Nanobody mutations at an acidic helical site on a ferritin-like protein

The site posed a problem of charge: its helices were lined with glutamate and aspartate, which are costly to strip of water unless a binder supplies polar partners, and nonpolar side chains were comparatively scarce. The target was a ferritin-like domain-containing protein from Pseudomonadota, and the binder was a 117-residue nanobody. All structures and binding changes described here were computational predictions, not measurements.

Target sequence: MPESMLRRVLRYRSHYFLAKGIHANTVAAEFLEHSNEELLHVDWLAARIVQLGGEPDFSPQGVIERGQSVFGTAQNLYEMIKENLIEERVAIDHYKELLLFIGDDDPTSSALIQNILQTEEEHADELASLLWGLPEQHN

Starting nanobody: QVQLQESGGGLVQPGGSLRLSCAASGFTFSSYSMRWYRQAPGEEREFVAFISRRGTRTNYADSVKGRFTISRDNGKNTLYLQMNSLKPEDTAVYFCVAGRYDEPESWGQGTQVTVSS

Modelled complex:
Amino acid sequence: MPESMLRRVLRYRSHYFLAKGIHANTVAAEFLEHSNEELLHVDWLAARIVQLGGEPDFSPQGVIERGQSVFGTAQNLYEMIKENLIEERVAIDHYKELLLFIGDDDPTSSALIQNILQTEEEHADELASLLWGLPEQHN
Amino acid sequence: QVQLQESGGGLVQPGGSLRLSCAASGFTFSSYSMRWYRQAPGEEREFVAFISRRGTRTNYADSVKGRFTISRDNGKNTLYLQMNSLKPEDTAVYFCVAGRYDEPESWGQGTQVTVSS
Repeated sequence: MPESMLRRVLRYRSHYFLAKGIHANTVAAEFLEHSNEELLHVDWLAARIVQLGGEPDFSPQGVIERGQSVFGTAQNLYEMIKENLIEERVAIDHYKELLLFIGDDDPTSSALIQNILQTEEEHADELASLLWGLPEQHN
Repeated sequence: QVQLQESGGGLVQPGGSLRLSCAASGFTFSSYSMRWYRQAPGEEREFVAFISRRGTRTNYADSVKGRFTISRDNGKNTLYLQMNSLKPEDTAVYFCVAGRYDEPESWGQGTQVTVSS
């Protein structure tokens, strides 16, 4: 989980600078805000893992390899929004599965994941709204 | 069944103000993000403003930023758009839109805003 969250932090941050470079300031601001919130969620989850006696996984190798793949995919603003929305939907599904796994056994972790999930759903709503406002792009 | 009813449109002079309302029913209003869109004659529909489910996050099209304010009252199931410093370019039909990332958007019927001297 923390490794995949860090990939989202970096993807949003990269797309923030790319969107700024093409003067898409409204979308760039969304990407930066989403990146910062993802980083906050990384910290929340890592802190909880340590409280439970675990060790959070911040392996940089997986993040770097995935980042190279993302770089070759997103070529314009529409594609950047679409890629982030896809990643948000994947994350939402993973958090829902994690909530089912936790069940009633750990209410503190369940509450933490529910708060993260609410934010991810809001991110997905925002990206979907931005995508609706843009014309489709030729690949 | 989702129902969205806009009101508050009308004729206003440049520099004037209007407040649009959208009454929502038939769904859990607080579980949906809300948007305003507008469409001028012969043009595509254009994003105007967005507000998150809990009202904590907002976004605006560059053309209206600083002049328009979106808000919501989840206790009254109502979405608002305060439009200040109106310009002739703001003339359009304004639509209230309810959405979630995982559902098709639901649109209101629209309310006409005309900015003319």

Residues were numbered sequentially along each chain, not by an antibody scheme. In the starting model, binder R53, R54 and R57 in CDR2 formed salt bridges with the acidic surface. Binder Y101 in CDR3 lay against target R89, I92, E121, A124 and D125, while binder E105 touched target W132. Each step introduced mutations into the best design so far, termed the parent.

Step 1. For R35S+F50L+S52D+Y101V, predicted binding deteriorated sharply relative to the parent. Binder R35 in CDR1 had hydrogen bonded to target S129 and the D125 backbone, F50 in CDR2 had covered target D125, E126 and S129, and S52 had grazed target E122 and E126. The variant could not be placed reliably on the target. Shrinking R35, F50 and Y101 while adding a carboxylate near target glutamates was plausibly too disruptive, but no single mutation could be blamed. The starting design remained the parent.

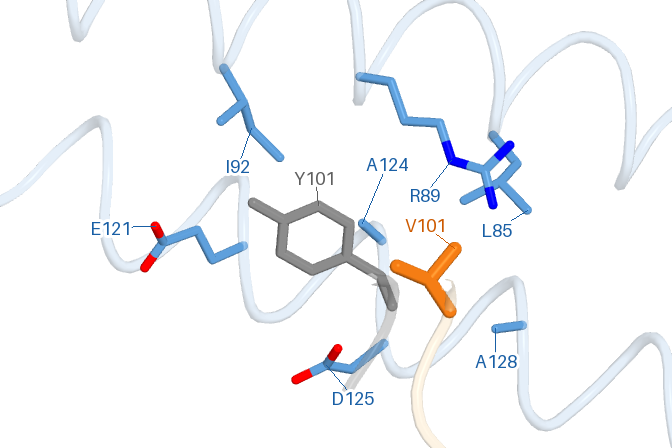
Y101V near target R89, I92, E121, A124 and D125, with the old side chain in gray, the new one in orange and target residues in blue. Throughout, dashed lines are the polar contacts of just the one model drawn; the discussion ignores those that don't recur across predictions.

Step 2. The G99M variant showed far poorer predicted binding and was discarded. Binder G99 in CDR3 had made no consistent contact with the target, and methionine left the model without a dependable binding orientation. The contacts offered no explanation, although a long side chain may have lacked room in this parent.

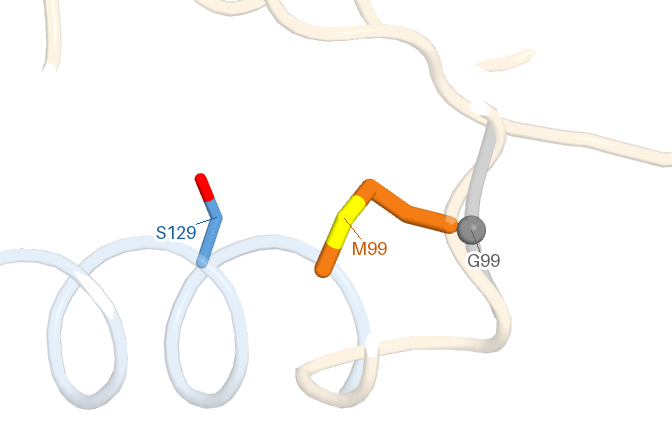
G99M near target S129, with the variant laid onto the parent's pose.

Step 3. Under R53D, predicted affinity for the target held about steady. Binder R53 had formed salt bridges with target E121 and D125, whereas aspartate placed a negative charge near target E122. Binder R57 gained a salt bridge to E122 and S52 settled against it, while R35 and F50 lost contacts with target S129. Tolerance of a charge reversal suggested that the R53 salt bridges contributed little or were readily compensated. The parent was retained.

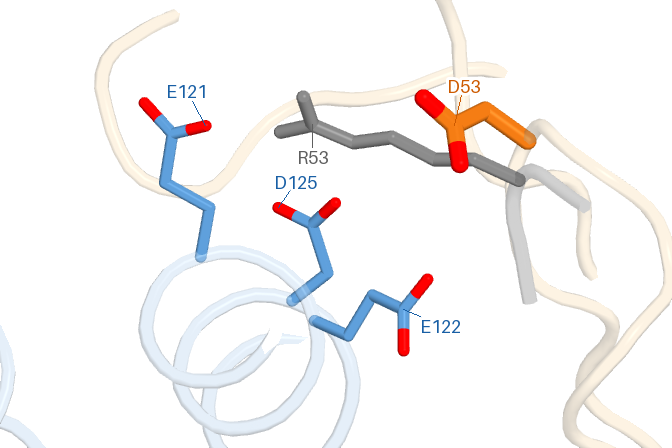
R53D with target E121, E122 and D125.

Step 4. For S33A, predicted binding improved over the parent. Binder residue 33 in CDR1 rested against target D125 both before and after. The serine had formed no hydrogen bond to the target, so removing its hydroxyl may have spared the cost of burying a polar group. Elsewhere, binder R35 reached target W132, framework R45 hydrogen bonded to the W132 backbone, and R57 gained a salt bridge to target E122 while losing its hydrogen bond to H34. S33A was carried forward.

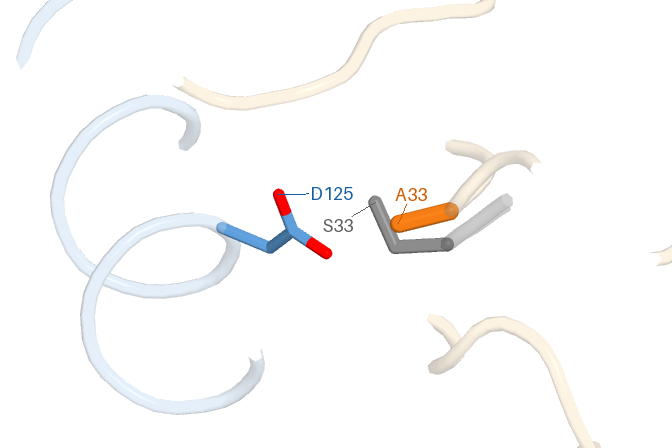
S33A beside target D125.

Step 5. The F50H variant showed essentially unchanged predicted binding. Binder F50 had spanned target D125, E126 and S129, but the smaller, more polar histidine touched only E126. Binder S52 and R54 gained packing against target E122 and Q118, respectively, while the Y101 hydrogen bond to target E121 was among the contacts lost. Full coverage by the phenyl ring therefore appeared unnecessary. The mutation was not kept.

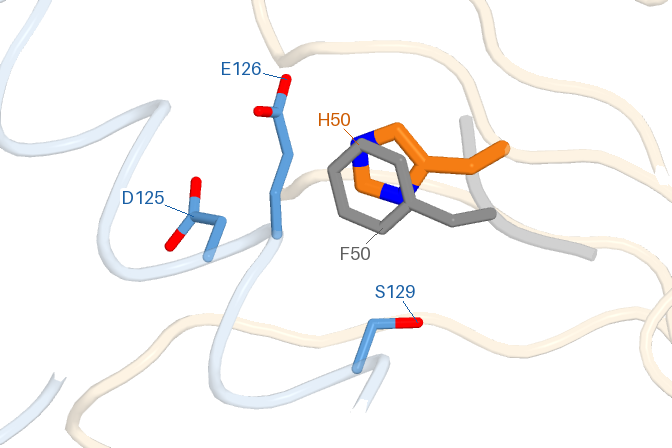
F50H with target D125, E126 and S129.

Step 6. Under F50P, modelled affinity stayed about level. Proline maintained none of the phenylalanine's target contacts. Binder Y37 also lost its hold on target W132 and the S129 backbone, and R35 its bond to the D125 backbone, while S52 gained contact with target E122. The contacts did not explain why these losses cost so little, and the parent stood.

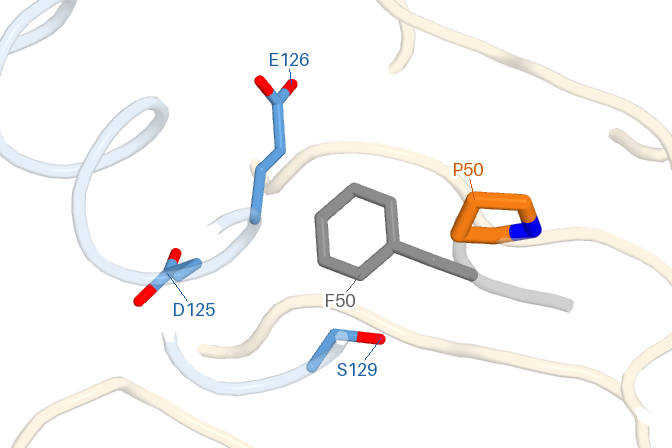
F50P near target D125, E126 and S129.

Step 7. For N59T, computed binding improved relative to the parent. Binder N59 in CDR2 had lain against target E30 and hydrogen bonded to it. Threonine preserved both interactions and added a hydrogen bond to target E126, although binder R57 lost its packing against target E122. A compact hydroxyl-bearing side chain probably suited this position between carboxylates on different helices. N59T joined S33A in the parent.

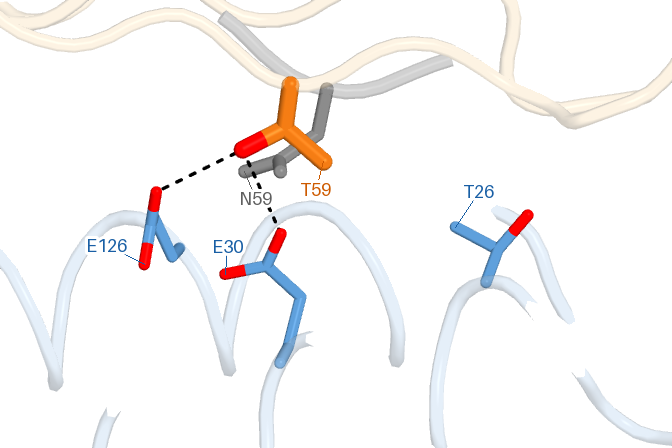
N59T with target T26, E30 and E126.

Step 8. The R35N variant showed no appreciable change in predicted binding. Asparagine kept the hydrogen bond to target S129 and the contact with W132, but gave up the arginine's packing against S129 and its bond to the D125 backbone. Binder Y37 gained a hydrogen bond to the target G133 backbone, while binder E44 and F47 drew away from target P135 and S129, respectively. A short, neutral polar residue seemed sufficient here. The parent was unchanged.

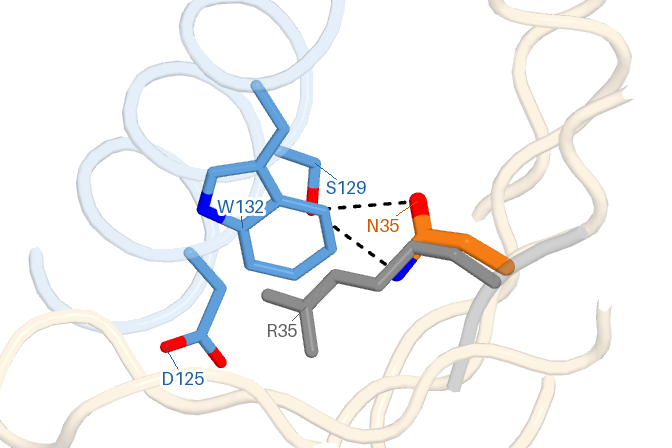
R35N with target D125, S129 and W132.

Step 9. Under R35N+T56I+G99M+E105L, predicted affinity for the target went up. Binder N35 retained only the hydrogen bond to target S129, and M99 now lay across target D125, A128 and S129. In CDR3, L105 replaced a charged side chain with a nonpolar one against target W132, which binder R45 and F95 also came to flank. In CDR2, T56 had only brushed target E122, and isoleucine made no lasting contact. Binder T59 lost its hydrogen bond to target E30.

Given step 2, one inference was that shortening R35 had made room for methionine on the same stretch of helix. However, other positions also differed between those variants, and no single mutation could be credited. The whole set was carried forward.

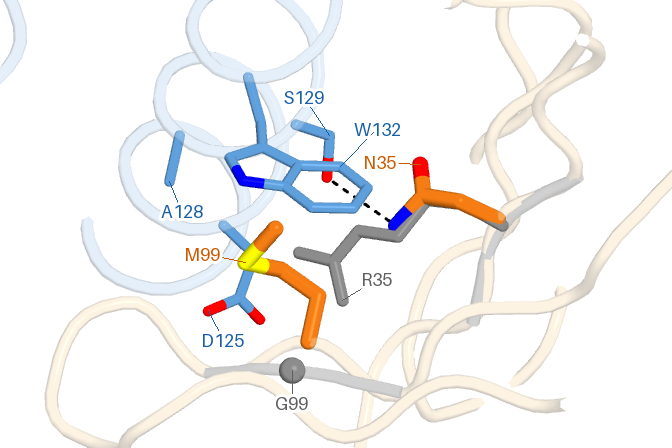
R35N and G99M with target D125, A128, S129 and W132.

Step 10. For R54S, predicted binding remained about that of the parent. Binder R54 had hydrogen bonded to target Q118 and formed a salt bridge with E122, and serine replaced neither interaction. As at position 53, the arginine appeared dispensable, perhaps because ion pairs gain little when they compete with water. R54 stayed in the parent.

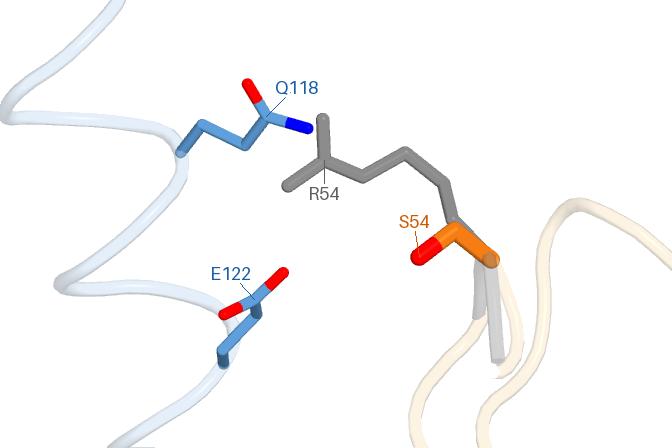
R54S near target Q118 and E122.

Step 11. The Y101F variant showed poorer predicted binding and was rejected. Binder Y101 had nestled against target I92, E121, A124 and D125, with a side-chain hydrogen bond to E121 and backbone hydrogen bonds to R89 and D125. Phenylalanine kept only the packing against E121 and the backbone bond to D125. Binder M99 lost contact with target D125 and S129, and P104 replaced L105 against target W132. Because the E121 hydrogen bond had been lost without penalty in step 5, the decline more likely reflected this wider loosening of CDR3, which the hydroxyl may have helped to seat.

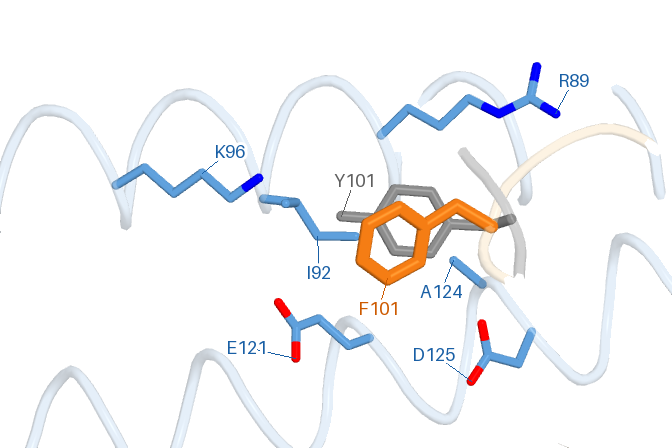
Y101F with target R89, I92, E121, A124 and D125.

Step 12. Under F50V, expected affinity was little changed. Valine touched target S129 but no longer reached D125 or E126. Binder R57 gained a salt bridge to target E126, T59 switched its hydrogen bond from target E126 to E30, and M99 lost contact with target D125. Neighbouring residues thus seemed able to rearrange around a smaller side chain. The parent kept F50.

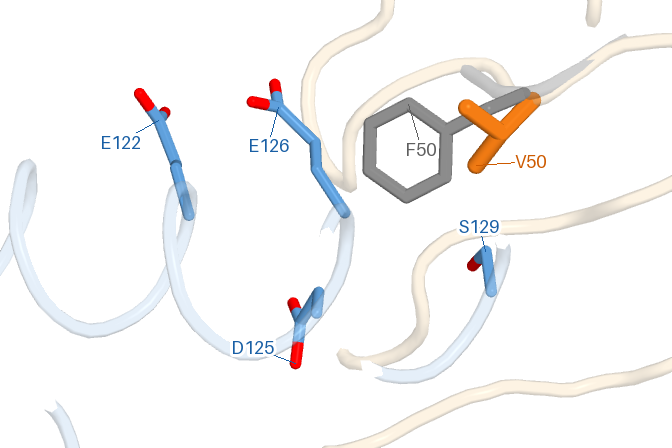
F50V with target E122, D125, E126 and S129.

Step 13. For A33N+R53Y+R57Y+Y101Q, predicted binding fell far below that of the parent, and the variant was discarded. In the parent, binder A33 and R53 had contacted target D125, and R57 had formed salt bridges with target E33, E37 and E122. No trustworthy complex emerged for the variant. Removing positive charge, enlarging residue 33 and losing the ring at 101 could each have contributed, but their effects were not separable.

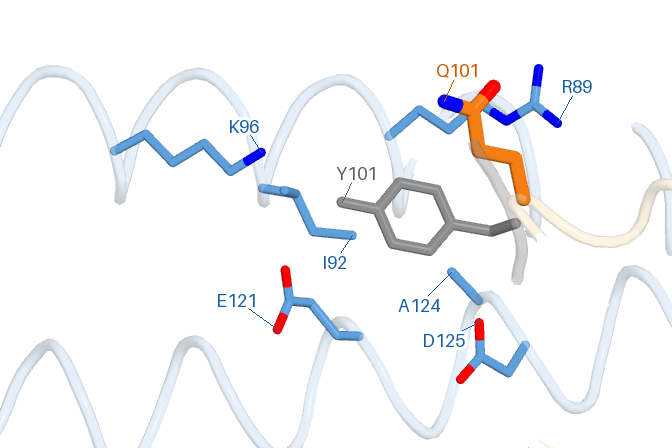
Y101Q near target R89, I92, E121, A124 and D125, with the variant laid onto the parent's pose.

Step 14. The R53S+R57Y+T59E+Y101I variant showed much poorer predicted binding, again without a credible placement on the target. The mutations removed the salt-bridging groups of binder R53 and R57 and the aromatic ring of Y101. They also put a carboxylate where binder T59 had met target E30 and E126, inviting repulsion. This step shared R57Y and the loss of Y101 with step 13, which cast suspicion on both without isolating either. The parent was retained.

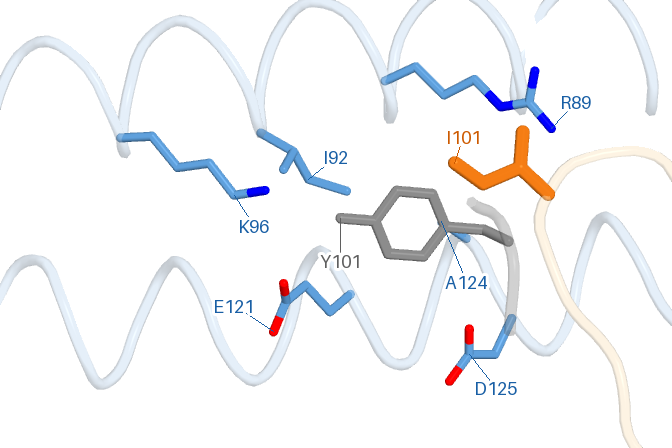
Y101I near target R89, I92, E121, A124 and D125, with the variant laid onto the parent's pose.

Step 15. Under F50H+S52A+R100K+L105W, predicted affinity went down steeply. Binder F50 had covered target D125, E126 and S129, S52 had touched target E122, L105 had lain against target W132, and R100 in CDR3 had only skimmed target D125. The nanobody moved to a different orientation in which none of the new residues held a consistent contact, and binder R45, R54 and T59 also lost interactions. F50H alone had been tolerated in an earlier parent, so the other mutations or their combination seemed likelier causes, possibly through crowding by the bulky W105. The set was rejected.

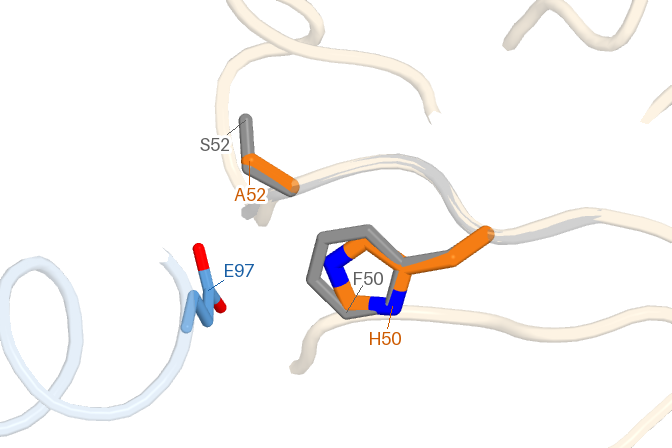
F50H and S52A near target E97, with the parent binder laid onto the variant's pose.

The best design overall was that of step 9, carrying S33A+R35N+T56I+N59T+G99M+E105L. It had a confidently modelled interface and was predicted to bind far better than the starting nanobody.

Final nanobody: QVQLQESGGGLVQPGGSLRLSCAASGFTFSSYAMNWYRQAPGEEREFVAFISRRGIRTTYADSVKGRFTISRDNGKNTLYLQMNSLKPEDTAVYFCVAMRYDEPLSWGQGTQVTVSS

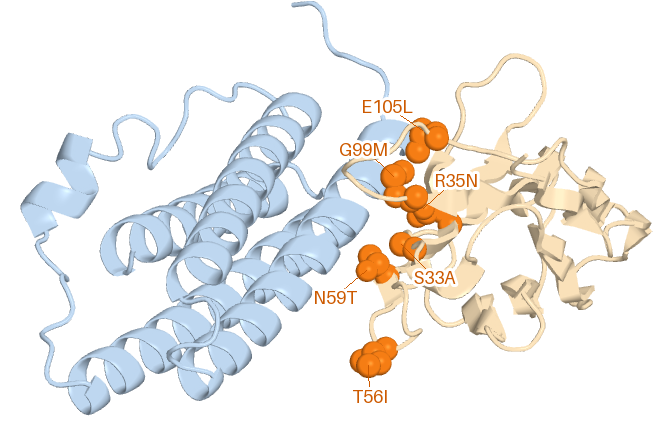
The whole final complex, with the target in pale blue, the binder in pale orange and side chains that differ from the start as orange spheres.

The predictions favored close packing along the target helix from E121 to W132, supported by neutral hydrogen-bonding groups. At the binder positions, they preferred tyrosine at 101 against target I92, E121, A124 and D125, alanine at 33 against target D125, and threonine at 59 between target E30 and E126. Asparagine at 35 and methionine at 99 near target S129, with leucine at 105, were favored as part of a set. Target W132 was enclosed by largely nonpolar surfaces from binder Y37, R45, F95, V97, L105 and W107.

Binder positions 50, 53 and 54 tolerated the single substitutions tried, so not every salt bridge to this acidic surface appeared to matter. R57 seemed prudent to keep, although it was never mutated alone. The predictions argued against replacing Y101, even with phenylalanine, and against introducing M99 alone while R35 remained. More tentatively, they disfavored removing several CDR2 arginines together or adding carboxylates at binder positions 52 and 59, which faced the target's glutamates.